The surface covered by the binder ran across helices and adjoining loops of the target, an acyl carrier protein family member from Actinomycetes. Nothing here was measured: every structure and outcome is a computed prediction.

The target sequence was: MTSHQRDELFYDVSTLLKSVDDAFDPERIAPDAHLLSLTLGSLQLLEFLNRLEERFLISIPDEDLVVDRFSTLEKIVAYVASRQAEAGGGR

The starting minibinder, 74 residues long, was: SDREKIEALIEKLGITREEDAKDFFDLAISAKKSPDKEGAFLKVKRAIAILADKYGVEDSLEEVYKEAEDFINS

The predicted pose of the binder on its target:
């Protein structure tokens, strides 16, 4: 994944996070900040994961539902990229 | 009662923060009222997985999942 493609994915993921956490500002938050463990309730996290699946056409298996996996924008972006590479062949 | 069943799940998940407990309680009540039981259970199951990880539940979640499913469909 190129630097440009990574930046675009960061923007898209940040926009989705904003949609479930109105206090989140993607322009003010560093990609490595621990956001989800500090501010996200269980309902907000569920809604965010549903929107990730819909936006990027991926499926998040239950064994991947661990807090640390989604604790920073960098981790979320890396996860989405990995699932998209697996799904690119027709999932 | 519905409250007692949800509180039992909260206790088994080790949830200690009021925000997490309230969010789970509201989610479970909403799921029981939902006309889409399969979709509602999936959301509750995912909340259980995340909360179990957050609070360090090391045991299998099979019993917790079954109790949640029974509650939603009751």
């Amino acid at each position: 994944m190129t630097s440009h493609q990574r930046d675009e994915l960061f923007y898209d993921v940040s926009t989705l996070l904003k949609s479930v956490d109105d206090a989140f500002d993607p322009e003010r938050i560093a990609p490595d900040a621990h956001l989800l463990s500090l501010t996200l309730g269980s309902l907000q996290l569920l809604e965010f994961l549903n929107r990730l699946e819909e936006r990027f056409l991926i499926s998040i298996p239950d064994e991947d539902l661990v807090v640390d996996r989604f604790s920073t924008l960098e981790k979320i972006v890396a996860y989405v990229a990995s699932r998209q590479a697996e799904a690119g062949g027709g999932r | 009662s519905d409250r007692e069943k949800i509180e039992a799940l909260i206790e088994k998940l080790g949830i200690t923060r009021e925000e997490d407990a309230k969010d789970f309680f509201d989610l479970a009540i909403s799921a029981k009222k939902s006309p889409d039981k399969e979709g509602a259970f999936l959301k509750v199951k995912r909340a259980i997985a995340i909360l179990a990880d957050k609070y360090g539940v090391e045991d299998s979640l099979e019993e917790v999942y079954k109790e949640a499913e029974d509650f939603i469909n009751s």

Each design made one swap in the current lead, the best binder up to that point, and was compared with it. The starting binder could not be placed reliably on the target.

The first design made the swap L27→M in binder helix 2, where the leucine had no assignable contacts. The predicted interface was plausibly as stable as before. Placement remained uncertain with the more flexible methionine, and the starting binder stayed the current lead.

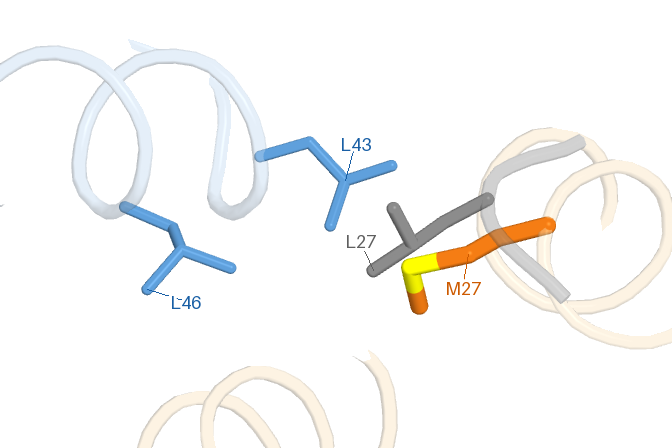
L27→M is shown near target L43 and L46, with the old side chain gray, the new one orange and target residues blue. In every panel, a dashed line is a polar contact in that particular model; only those that persist from model to model count as bonds in the text.

The swap I50→F put an aromatic ring in binder helix 3, replacing an isoleucine whose partners were likewise unknown. Set against the current lead, its predicted binding was far superior. The binder now took a definite position, with F50 resting against target S42, L45, L46, L49, L65 and V67. The broad, nonpolar ring probably filled this largely aliphatic pocket better than isoleucine could. The swap was carried forward.

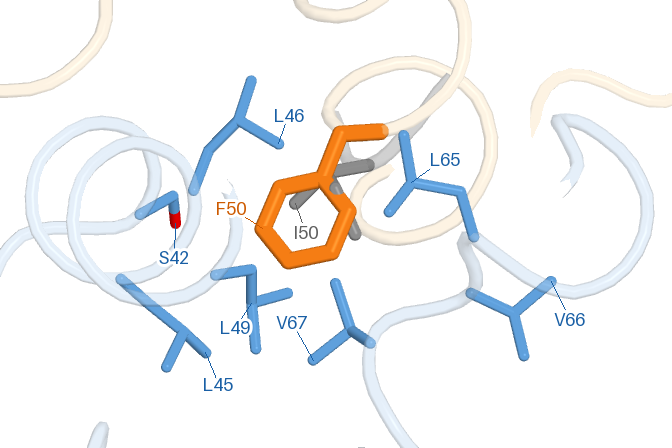
I50→F is shown among target S42, L45, L46, L49, L65 and V67.

In binder helix 2, D20→S shortened an aspartate that hydrogen-bonded to the backbone and side chain of target S42. In the prediction, this looked like a large step backward. The binder no longer had a dependable placement, perhaps because serine lacked the reach and charge with which a carboxylate accepts such bonds. D20 was kept.

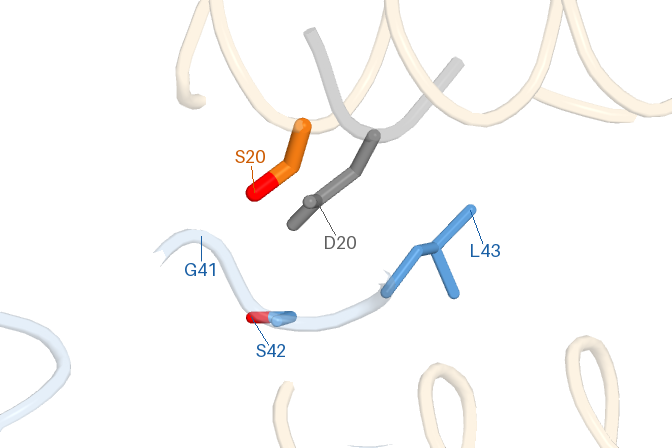
D20→S is shown beside target G41, S42 and L43.

The swap F50→Y added a hydroxyl to the binder ring that lay against target S42, L45, L46, L49, L65 and V67. Predicted affinity worsened sharply, and no reliable complex emerged. Burying a hydroxyl among leucines and valines probably cost it its bonds to water, and may also have crowded the pocket. F50 stayed.

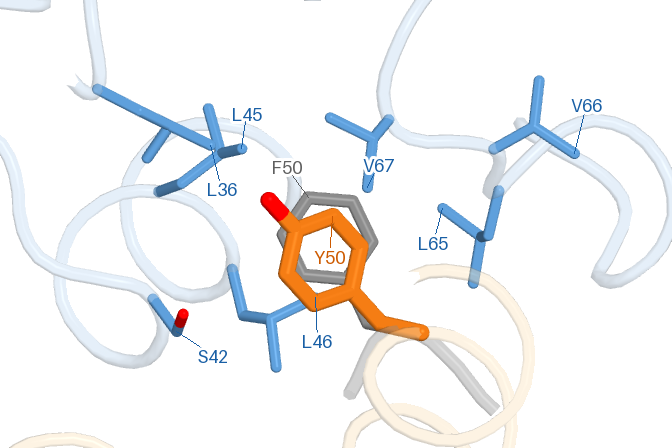
F50→Y is shown with target L36, S42, L45, L46, L65 and V67.

With F50→Q, the binder offered the same pocket a flexible amide in place of the ring. The modelled interface was plausibly much less stable, and its geometry became uncertain. Glutamine presumably supplied too little nonpolar surface while bringing polar atoms into an oily site. The current lead was unchanged.

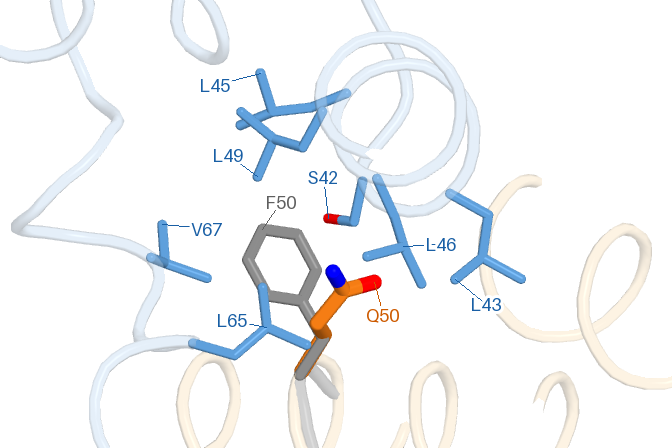
F50→Q is laid onto the earlier design's pose, among target S42, L45, L46, L49, L65 and V67.

The swap R46→L, in binder helix 3, replaced an arginine that hydrogen-bonded to target N50 and the backbone of target I60, formed a salt bridge with target E53 and leaned on target L65. Beside the current lead, its computed binding was far inferior, with no trustworthy arrangement of the chains. Leucine could supply neither charge nor side-chain hydrogen bonds, which likely explained the loss. R46 was retained.

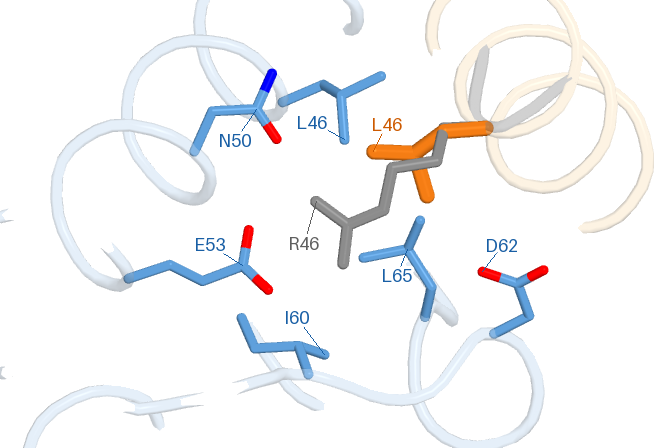
R46→L is laid onto the earlier design's pose, near target N50, E53, I60, D62 and L65.

The next design, F50→V, put a small branched side chain where the binder's ring had met the target's leucine-rich pocket. It looked like a major predicted setback, and the binder's position was unresolved. Since valine is also nonpolar, hydrophobicity alone seemed insufficient: the pocket probably needed the ring's size and shape as well. The swap was dropped.

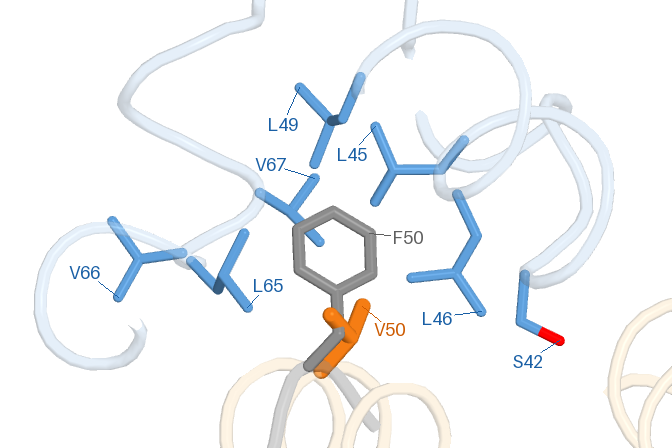
F50→V is shown among target S42, L45, L46, L49, L65 and V67.

In binder helix 3, L51→Y exchanged a leucine that touched target L43 for a larger, aromatic residue. Expected affinity fell steeply, and no contacts could be assigned with confidence. Tyrosine may have been too bulky or rigid to reproduce the fit between the leucines. L51 remained.

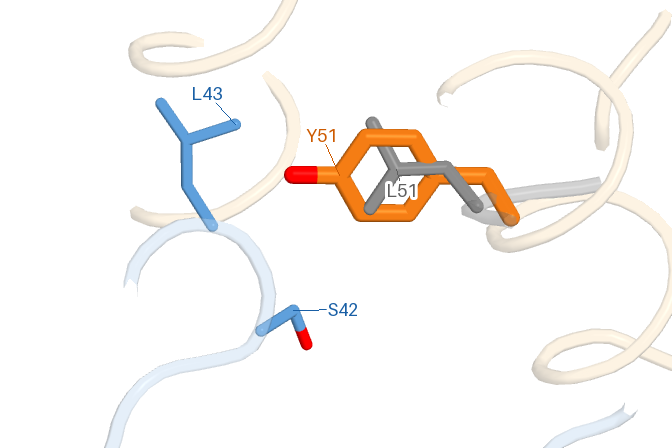
L51→Y is shown next to target S42 and L43.

The swap R46→M kept a long side chain but removed the charged group from the binder arginine that engaged target N50, E53, I60 and L65. The computed interface was plausibly far less stable, and the binder found no settled position. Length and flexibility apparently could not stand in for arginine's polar bonds, and R46 stayed.

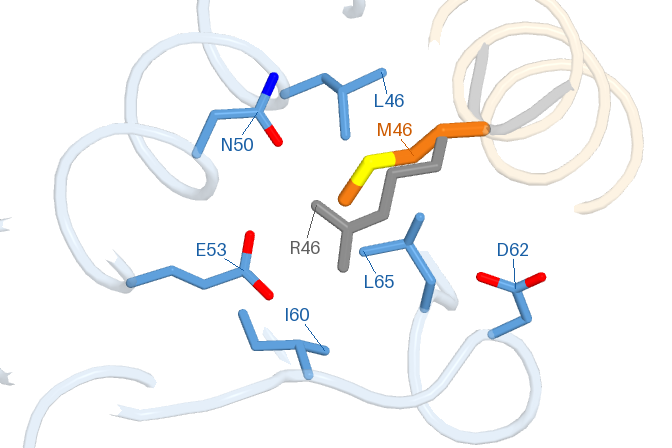
R46→M is laid onto the earlier design's pose, beside target N50, E53, I60, D62 and L65.

Farther along binder helix 3, K54→V replaced a lysine that hydrogen-bonded to target S42. Compared with the current lead, its predicted binding was superior. V54 nestled against target L36, S42 and V67, probably extending the nonpolar patch around binder F50. Elsewhere, binder R17 gained a hydrogen bond to the backbone of target L40 and binder D20 packed against target S42, while F50 lost touch with target L49. This design became the current lead.

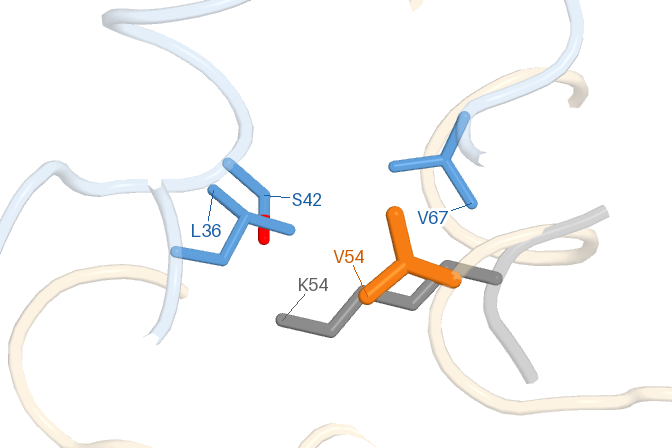
K54→V is shown with target L36, S42 and V67.

The swap A47→V enlarged an alanine in binder helix 3 that only grazed target L43 and L46. As modelled, it looked like a step backward. Valine did make fuller contact with both leucines, so the contacts alone did not explain the result. Its branched side chain may have crowded the interface or suited the helix less well. A47 was kept.

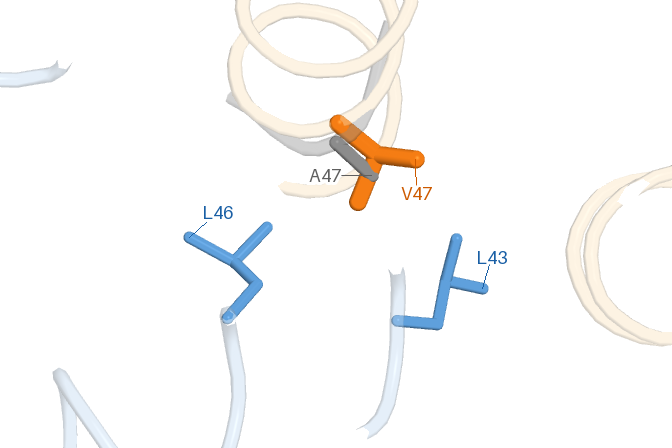
A47→V is shown facing target L43 and L46.

In binder helix 2, E19→K reversed the charge of a glutamate lying against target G41. Predicted affinity improved. Lysine kept that contact and also reached target Q44. The added packing may have helped, as may a positive charge facing a target that is acidic overall, although K19 formed no salt bridge. The swap was carried forward.

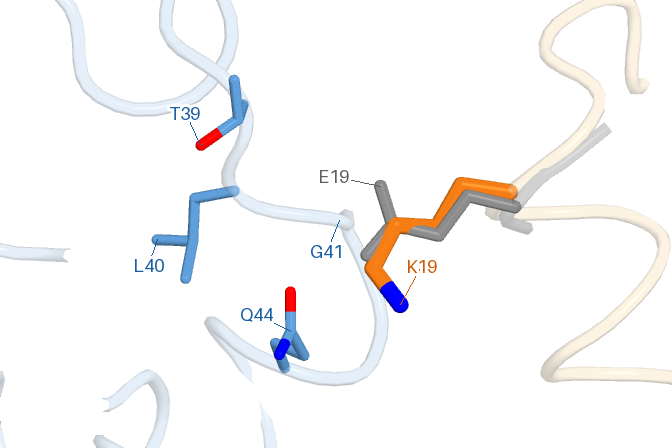
E19→K is shown near target T39, L40, G41 and Q44.

The swap D53→S, in binder helix 3, changed an aspartate that touched target V66 and hydrogen-bonded to the backbone of target V67. The modelled interface was plausibly about as stable as before. Serine preserved both interactions, suggesting that they did not require a charge. Binder F50 regained target L49, while binder R46 lost a salt bridge that it made with target D62 in the current lead. The swap was not adopted.

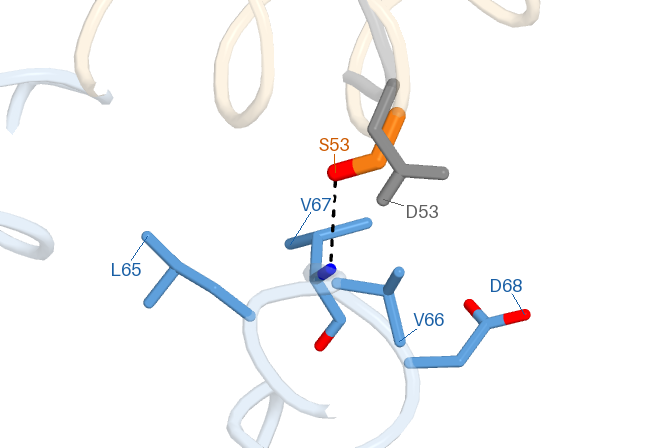
D53→S is shown alongside target L65, V66, V67 and D68.

The swap L51→Y was then made in a binder that now carried V54 and K19, again replacing the leucine against target L43. Set beside the current lead, its computed binding was inferior. This time the complex was defined: Y51 lay against target S42 instead, while binder L27 picked up target L43 and binder F50 gained contact with target S42. Tyrosine had fared worse in both settings, suggesting that leucine fitted this spot better, and L51 stayed.

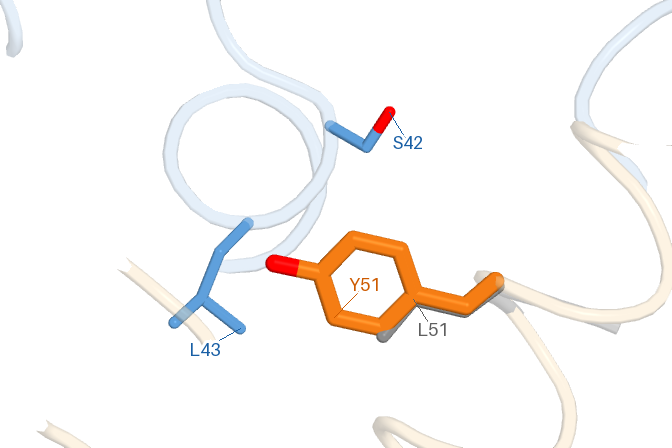
L51→Y is shown with target S42 and L43.

In a binder loop, D59→L replaced an aspartate that had no persistent contact with the target. The prediction looked like a wash. Leucine found no lasting partner either, which probably explained why it mattered little. Target D62 gained a salt bridge with binder K45 and contact with binder L61, but lost its salt bridge with binder R46. The current lead stood.

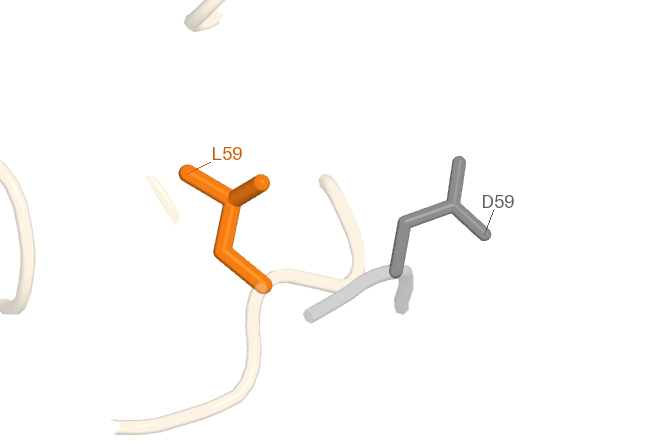
D59→L is shown with the old binder laid onto the new pose and no target residue near enough to draw.

The swap R46→W placed a large aromatic group where the binder's arginine formed salt bridges with target E53 and D62, hydrogen-bonded to target N50 and the I60 backbone, and touched target L65. Expected affinity worsened. Tryptophan kept only the L65 contact, though binder F50 gained one with target S42. As with leucine and methionine, packing seemed unable to replace the polar network, so R46 was retained.

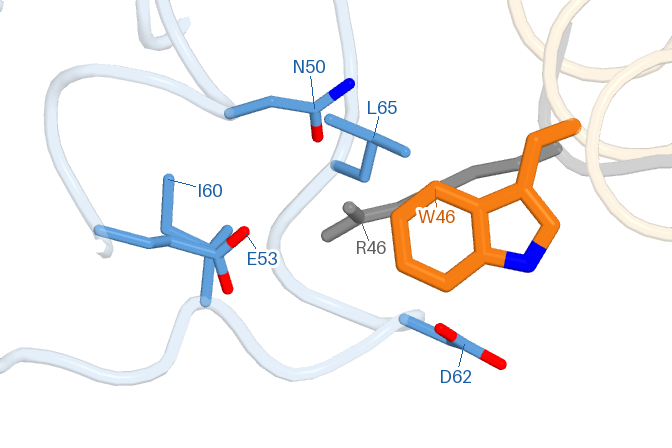
R46→W is shown among target N50, E53, I60, D62 and L65.

The best design overall carried E19→K + I50→F + K54→V. It had a confidently modelled interface and was predicted to bind far better than the starting binder.

Its sequence was: SDREKIEALIEKLGITREKDAKDFFDLAISAKKSPDKEGAFLKVKRAIAFLADVYGVEDSLEEVYKEAEDFINS

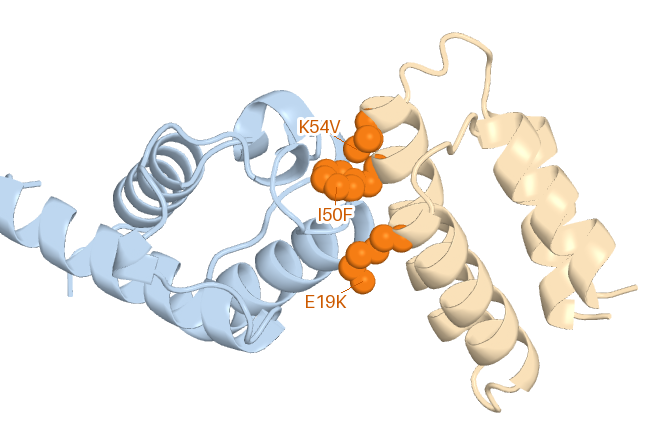
The whole final complex is shown with the target pale blue, the binder pale orange and the side chains from E19→K + I50→F + K54→V as orange spheres.

Against this target, the predictions favored a nonpolar anchor flanked by polar bonds. The anchor was phenylalanine at binder position 50, seated among target L45, L46, L65 and V67. Modest aliphatic side chains suited its surroundings: valine at binder position 54 against target L36 and V67, leucine at 51 against target L43, and a small alanine at 47.

The polar bonds called for arginine at binder position 46, engaging target N50, E53, D62 and the I60 backbone, and aspartate at binder position 20, holding target S42. Lysine was preferred to glutamate at binder position 19, beside target G41 and Q44, whereas position 53 bonded to the backbone of target V67 with either aspartate or serine. The binder changes to avoid, by these predictions, were a smaller or more polar residue at 50, an uncharged hydrophobic one at 46, serine at 20, and the added bulk of valine at 47 or tyrosine at 51.